Q: The target is the chemotaxis protein CheZ from Methylocella: MTAHSKPDAGSLHAPMADVLDRVAYELSQLSGSLSHVETLVGPLILKAARRDAQLVRQIQDLDHIRQKMQALADFLAALALGAPDQCRVDAIAAARLINLADLAARLTFSDADKAARQGEWGDCELF

The starting binder is an antibody Fv: VH: EVQLVESGGGLVQPGGSLRLSCAASGFTISTSEMHWVRQAPGKGLEWVAAIDPYDGSTYYADSVKGRFTISADTSKNTAYLQMNSLRAEDTAVYYCSRYRVAAGFVVWGQGTLVTVSS VL: DIQMTQSPSSLSASVGDRVTITCRASQDVNNFLAWYQQKPGKAPKLLIYSASNLLSGVPSRFSGSRSGTDFTLTISSLQPEDFATYYCQQSFNYPYTFGQGTKVEIK

In silico complex, binder last:
Amino acid sequence: MTAHSKPDAGSLHAPMADVLDRVAYELSQLSGSLSHVETLVGPLILKAARRDAQLVRQIQDLDHIRQKMQALADFLAALALGAPDQCRVDAIAAARLINLADLAARLTFSDADKAARQGEWGDCELF
Amino acid sequence: EVQLVESGGGLVQPGGSLRLSCAASGFTISTSEMHWVRQAPGKGLEWVAAIDPYDGSTYYADSVKGRFTISADTSKNTAYLQMNSLRAEDTAVYYCSRYRVAAGFVVWGQGTLVTVSS
Amino acid sequence: DIQMTQSPSSLSASVGDRVTITCRASQDVNNFLAWYQQKPGKAPKLLIYSASNLLSGVPSRFSGSRSGTDFTLTISSLQPEDFATYYCQQSFNYPYTFGQGTKVEIK
Repeated sequence: MTAHSKPDAGSLHAPMADVLDRVAYELSQLSGSLSHVETLVGPLILKAARRDAQLVRQIQDLDHIRQKMQALADFLAALALGAPDQCRVDAIAAARLINLADLAARLTFSDADKAARQGEWGDCELF
Repeated sequence: EVQLVESGGGLVQPGGSLRLSCAASGFTISTSEMHWVRQAPGKGLEWVAAIDPYDGSTYYADSVKGRFTISADTSKNTAYLQMNSLRAEDTAVYYCSRYRVAAGFVVWGQGTLVTVSS
Repeated sequence: DIQMTQSPSSLSASVGDRVTITCRASQDVNNFLAWYQQKPGKAPKLLIYSASNLLSGVPSRFSGSRSGTDFTLTISSLQPEDFATYYCQQSFNYPYTFGQGTKVEIK
């Protein structure tokens, strides 16, 4: 990092529209990953679950989770499209709660290499 | 209020070079994916290149890889496409566009024509 | 690379007709599919994103749907301002790719 400008709260904040767009994208990716898992393992689990109503219910719950993720993604994408670019938020402060370094970097428009220098990050990309 | 304005198109001979500019107003490119999309006369749309300004990642169509370079100057709020070793098949209207990763190409410029001809 | 195959390449229709344009992806693109309208001499406009979500300000006669890797754009009652070329586009993987376009003309 070279010379540090004199930031204020506005200059350290990201446009809310861009943050919402990135969160919407992440949720949509997760929804797609769940759909993929359901396609691969659903028939096998349903065959095993013929005699176990609790397993059938758990499979249906998973689809409900996927549907909610996609609905939230659609909602956030629409908010991002309608939000004025002048409306800014402190995404960096919020992202400090995120233990997944690549996700935190994607949501804060920050260099993943900078975040990685602070330690090893958990990466749950089995999708 | 949100606008993209391309410039720098023109007539150039094969093997020549040209630099296109895309000036953005009403939003900051430092947090936006900027893309170039081209359209040859009478033909469809072809994606060309993308840049994510916050980490500098760049992506190219195979047809231009190694010859074209996308870049951005966040202090001028402007994206660029450096085009080298131009060929006749690069003749097209070049659009820059702001990309929303959850939606698509939400803002387009008016386009700038590049003609590569002997 | 993911190929997007649109059909038909052109069609002729009258005002009031229902128009259907299809787009097939060569592999799974999830919901990362958009539809654009382009009139001669103008830049494309986004109509539909995420396969079925209508952009604000786009008339409700436009709709999009998905079945697996098959995507459909429907105009329920064609209006004079809808005569244009339509493109689908995937953004699941780079390189992003467009369909070859469908020209909708006056019959």

Where does it sit?

A: Mainly against target helices bearing Asp18 to Gln29 and Asp74 to Leu81, and loop residues Asp85 and Phe109. Binder residues are marked HC (heavy chain) or LC (light chain) and numbered sequentially along each chain; unmarked residues are the target's. All structures and outcomes here are computed estimates awaiting experimental confirmation.

Q: Can I order HC Y99L with HC V101L without worrying about losing binding?

A: Yes, predicted binding improves, making this the baseline. HC Leu101 keeps valine's backbone hydrogen bond to Asp21 and packs against Arg22 and Tyr25 instead of Asp21 and Tyr25. Its longer reach may help, though the pose also shifts. HC position 99 has no steady contact either way.

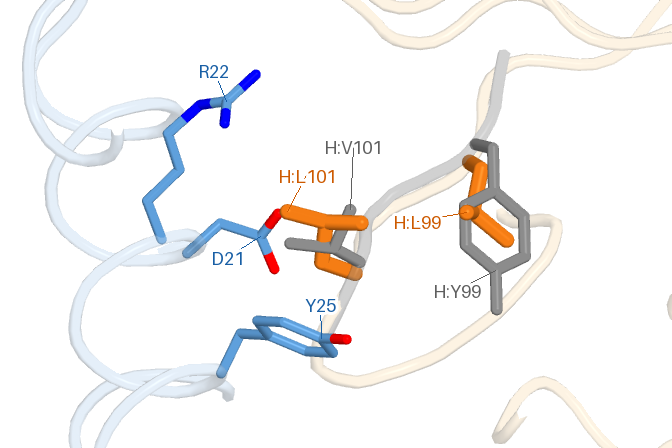
HC V101L and Y99L are shown with Asp21, Arg22 and Tyr25, with old side chains gray, new ones orange and target residues blue. These views use one predicted model apiece and draw its polar contacts as dashes; a bond that most other predictions lack is treated as absent in the text.

Q: Would HC S30P with HC A103L help or hurt the interaction?

A: Hurt badly, by prediction, so the baseline stays. HC Ser30 has no steady contact, and HC Ala103 rests on Leu81. Leucine might crowd that spot, or proline distort its loop, but the variant has no reliable pose to examine.

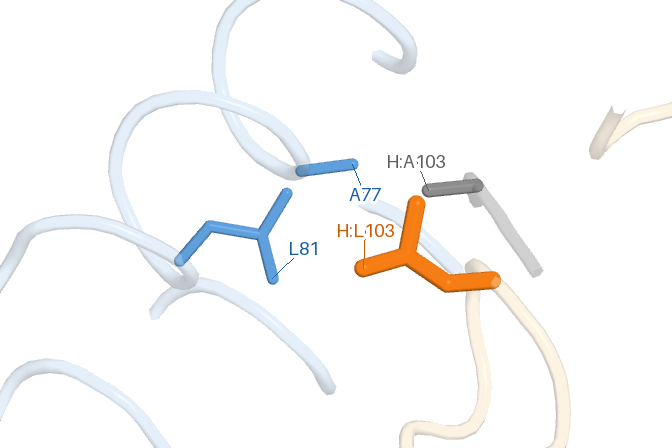
HC A103L is shown with Ala77 and Leu81.

Q: Is the HC P53V, HC Y59W variant predicted to strengthen or weaken binding?

A: Strengthen it, and both edits carry forward. HC Trp59 lies against Lys114 and Gln118, where tyrosine makes no steady contact, plausibly because its larger ring reaches farther. HC Val53 gives up proline's faint touch on Arg22, while HC Thr28 gains hydrogen bonds to Asp85 and Arg88.

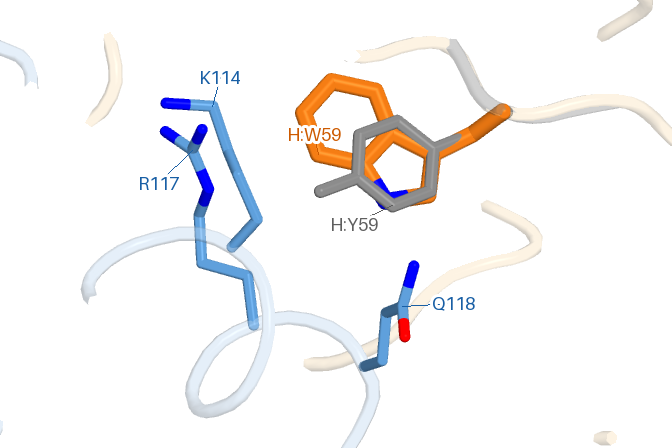
HC Y59W is shown with Lys114, Arg117 and Gln118, the old binder laid onto the new pose.

Q: What verdict would you give HC Y54L with LC Y94L?

A: Unfavourable; predicted binding falls, and neither is kept. The leucines still contact Phe109 and Arg117 respectively, but the backbone hydrogen bond from LC position 94 to Arg117 disappears, as does HC Thr28's bond to Arg88. The flat rings may seat these loops better.

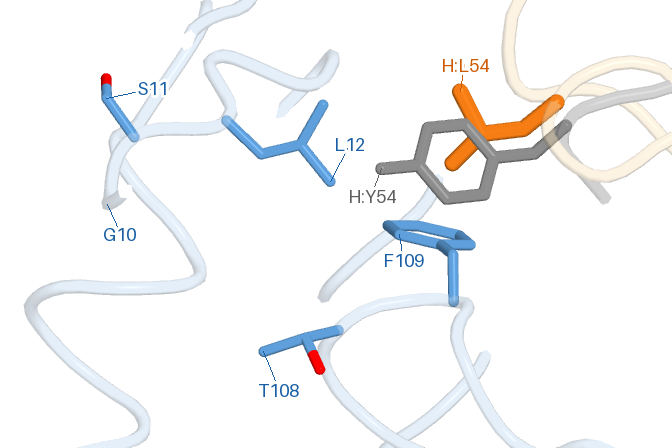
HC Y54L is shown with Leu12, Thr108 and Phe109.

Q: With HC D52N and LC Y49W, would you expect a stronger or weaker binder?

A: Much stronger, as modelled, giving a new baseline with a shifted pose. LC Trp49, a framework residue, spreads across Asp74, Ala77, Ala78 and Leu81, whereas tyrosine covers only Leu81. HC Asn52 trades aspartate's salt bridges with Arg22 and Lys114 for hydrogen bonds to Asp111 and the Phe109 backbone. A neutral amide probably suits that acidic neighbour, but either edit could drive the gain.

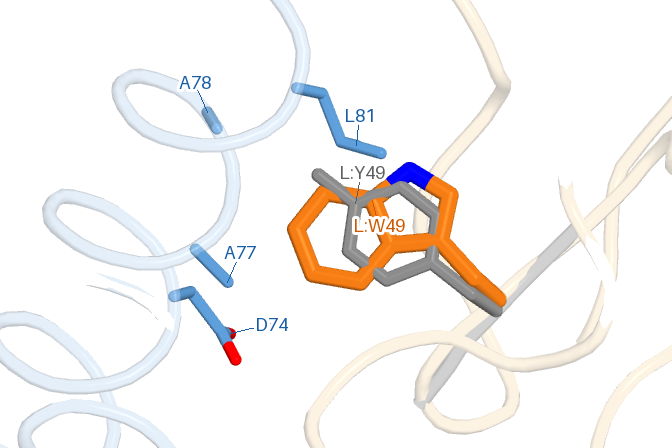
LC Y49W is shown with Asp74, Ala77, Ala78 and Leu81.

Q: Can I order HC N52P with HC T58D and keep binding?

A: No, predicted binding drops, so the baseline stands. Proline cannot donate hydrogen bonds, and both of HC Asn52's vanish. HC Asp58 only grazes Lys114, losing threonine's backbone hydrogen bond to it. Loosening this loop's grip is a likely cause.

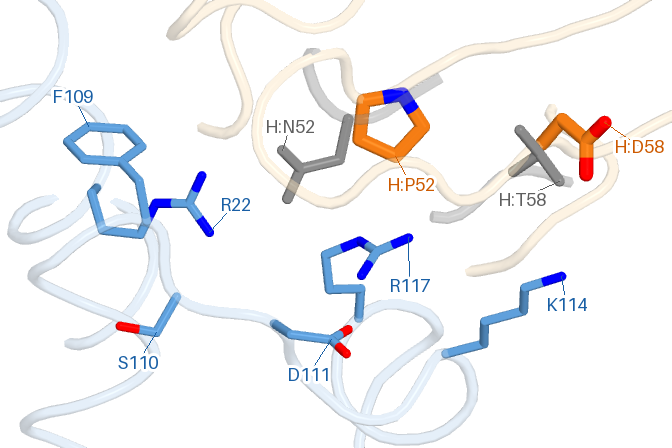
HC N52P and T58D are shown with Phe109, Asp111, Lys114 and Arg117.

Q: Would HC T58I with LC F32H help or hurt?

A: Hurt considerably in the prediction; neither is kept. HC Ile58 loses the Lys114 bond. LC Phe32 packs against Tyr25, Ser28 and Gln29, while the smaller, more polar histidine packs only against Tyr25 and hydrogen-bonds to Ser28. The pose shifts and HC Thr28 loses both bonds, so the damage may be distributed.

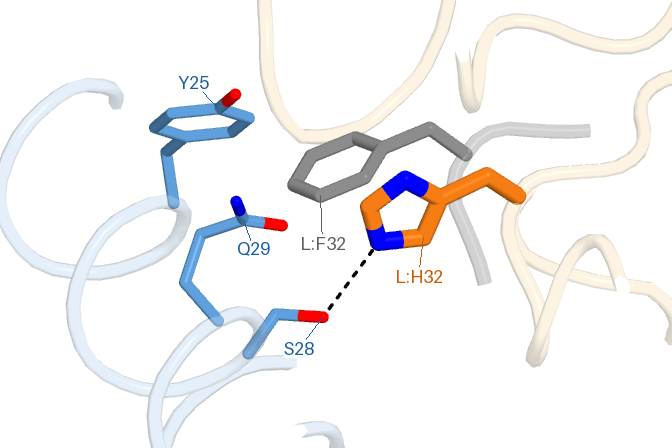
LC F32H is shown with Tyr25, Ser28 and Gln29.

Q: Is the LC F92H, LC Y96L variant predicted to strengthen or weaken binding?

A: Neither; it stays about level, and the baseline is unchanged. LC Phe92's packing on Trp121 and LC Tyr96's hydrogen bond to Arg117 both go. New contacts, including a salt bridge from HC Arg100 to Asp21, may compensate.

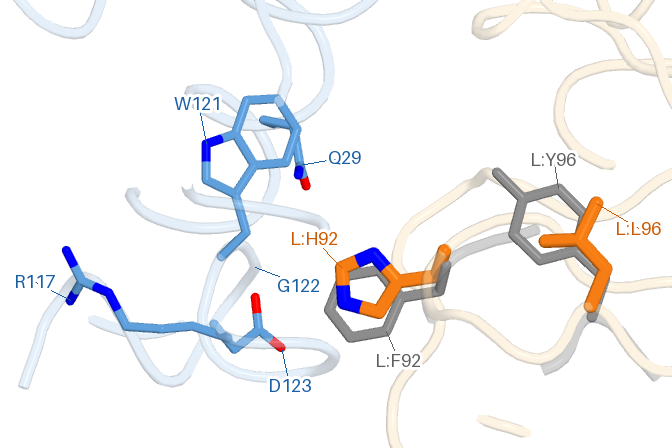
LC F92H and Y96L are shown with Gln29, Arg117 and Trp121.

Q: What is your verdict on LC D28G with LC S50K?

A: Neutral; computed binding is about flat, and neither is adopted. LC position 28 only brushes the target either way. LC Lys50 loses serine's hydrogen bond to Asp74 and forms no salt bridge there, despite the opposite charges. Gains elsewhere may offset that.

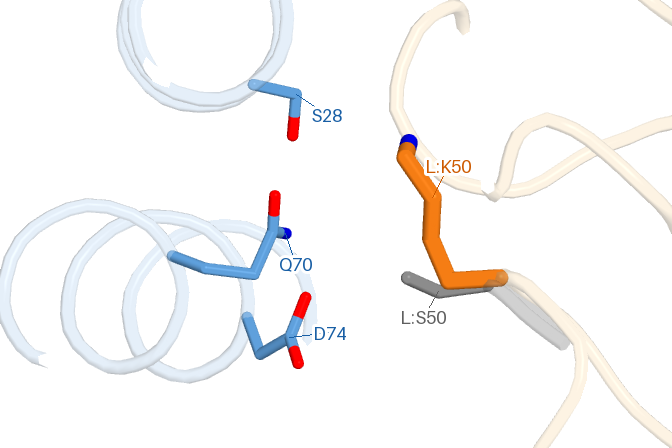
LC S50K is shown with Ser28, Gln70 and Asp74.

Q: Would HC T31H with HC Y54D make a stronger or weaker binder?

A: Far weaker, by prediction, so the baseline remains. HC His31 touches more residues but loses threonine's hydrogen bond to Asp18. HC Tyr54 covers Lys6, Leu12 and Phe109; aspartate retains only Phe109 and probably suits this largely greasy patch poorly. HC Asn52's bonds also disappear.

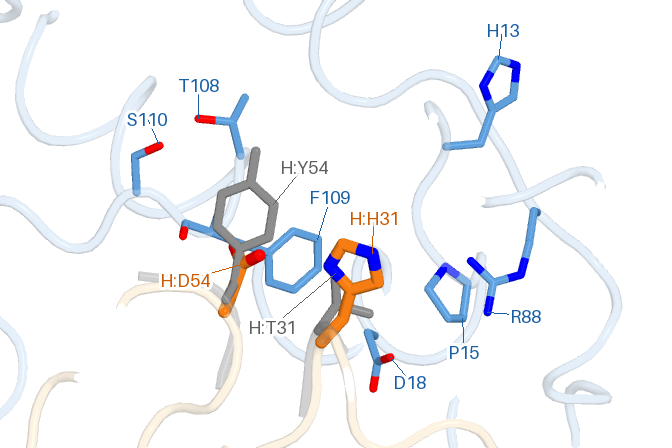
HC T31H and Y54D are shown with Pro15, Asp18 and Phe109.

Q: Can I safely order HC N52D with HC L101P?

A: No, predicted binding drops sharply, and both are discarded. The restored HC Asp52 finds no steady contact, perhaps repelled by Asp111. HC Pro101, lacking a backbone NH, loses the bond to Asp21 and packs only on Tyr25. Because the edits come together, asparagine's own contribution remains uncertain.

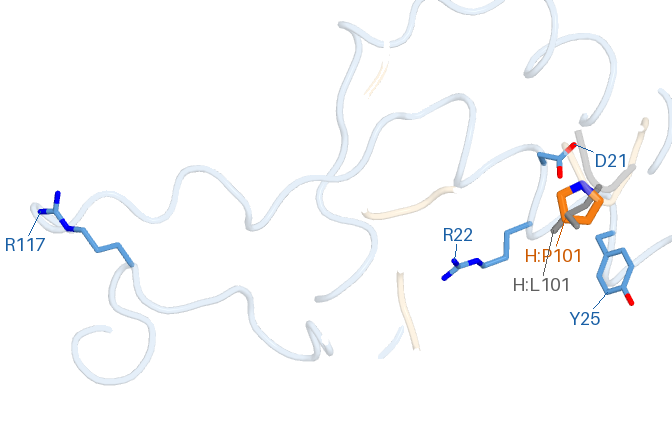
HC L101P is shown with Asp21, Arg22 and Tyr25.

Q: Would HC Y54I with HC W59M help or hurt?

A: Hurt greatly, as modelled; the baseline holds. HC Ile54 keeps Phe109 but loses Lys6 and Leu12. HC Met59 merely skims Glu120, abandoning tryptophan's packing on Asp111 and Lys114, and the pose shifts. Hydrophobicity alone seems a poor substitute for broad rings.

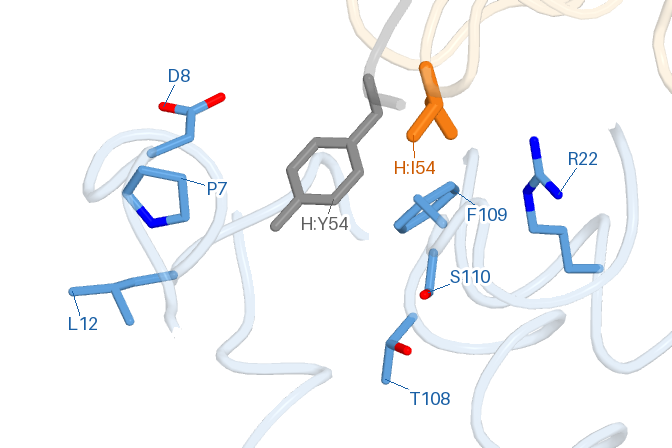
HC Y54I is shown with Leu12, Thr108 and Phe109.

Q: Is the HC G26S, HC D55E variant predicted to strengthen or weaken binding?

A: Neither; binding looks comparable, so these are not retained. HC position 26 still just grazes Asp85. The longer HC Glu55 keeps aspartate's hydrogen bond to the Asp111 backbone and adds bonds to Ser110 and the Ala112 backbone. Those extra contacts leave the flat result unexplained.

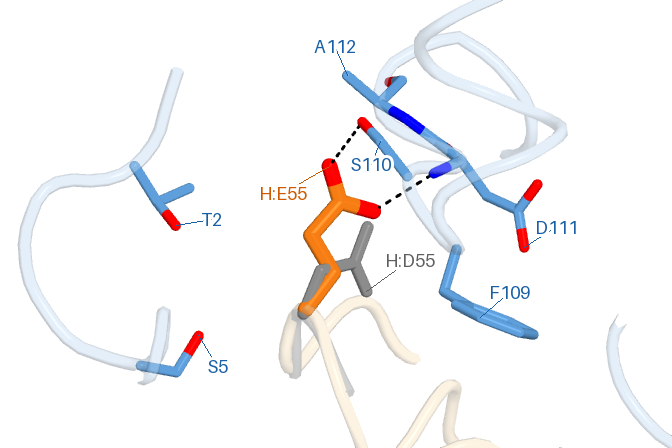
HC D55E is shown with Ser110, Asp111 and Ala112.

Q: What verdict would you give HC T31D with LC F32Y?

A: Strongly unfavourable; predicted binding plunges, and neither is kept. HC Asp31 replaces threonine's hydrogen bond to Asp18 with a nearby like charge, a plausible cause. LC Tyr32 preserves phenylalanine's packing and adds hydrogen bonds to Ser28 and Gln29, but the pose shifts and HC Thr28 loses its bonds.

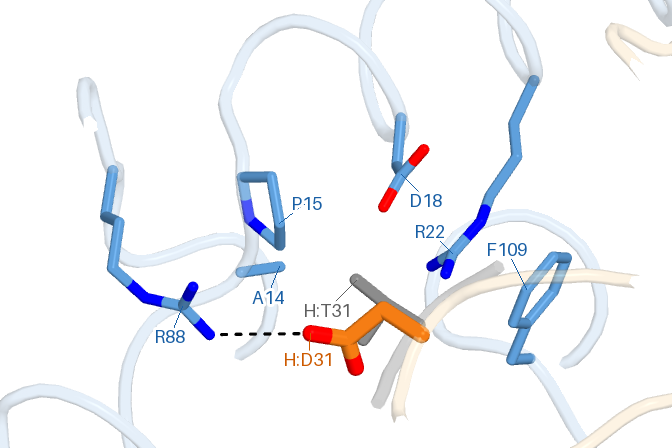
HC T31D is shown with Pro15, Asp18 and Phe109.

Q: Which design comes out best?

A: The one carrying HC D52N, P53V, Y59W, Y99L and V101L with LC Y49W, predicted to bind far better than the start: VH: EVQLVESGGGLVQPGGSLRLSCAASGFTISTSEMHWVRQAPGKGLEWVAAINVYDGSTWYADSVKGRFTISADTSKNTAYLQMNSLRAEDTAVYYCSRLRLAAGFVVWGQGTLVTVSS VL: DIQMTQSPSSLSASVGDRVTITCRASQDVNNFLAWYQQKPGKAPKLLIWSASNLLSGVPSRFSGSRSGTDFTLTISSLQPEDFATYYCQQSFNYPYTFGQGTKVEIK

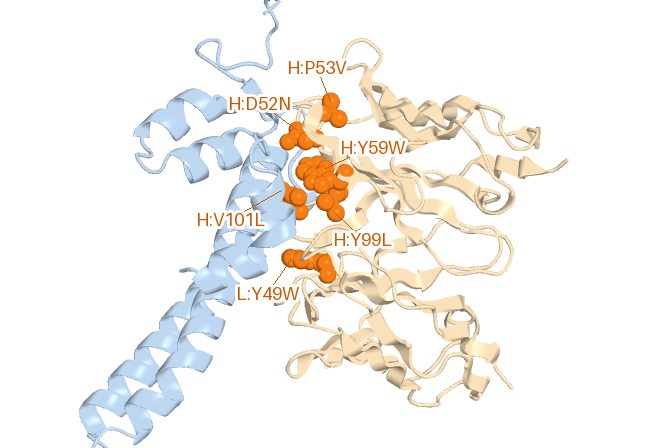
The final complex shows the target pale blue, the binder pale orange and the changed side chains as orange spheres.

Q: What does this target want from a binder?

A: With the caution that every edit is paired, the predictions favour broad aromatics: LC Trp49 on the Asp74 to Leu81 helix, LC Phe32 by Tyr25, HC Tyr54 on Phe109 and HC Trp59 against Lys114. They favour neutral hydrogen bonders at HC Thr31 and HC Asn52, facing Asp18 and Asp111, and preserving HC Thr58's backbone bond to Lys114. HC Arg100 pairs with Asp18, HC Leu101 combines packing with a backbone bond to Asp21, and small HC Ala103 meets Leu81.

They argue against aspartate at HC 31 or 52, proline at HC 52 or 101, and nonaromatic replacements at HC 54. Extra hydrogen bonds or salt bridges alone do not reliably improve predicted binding.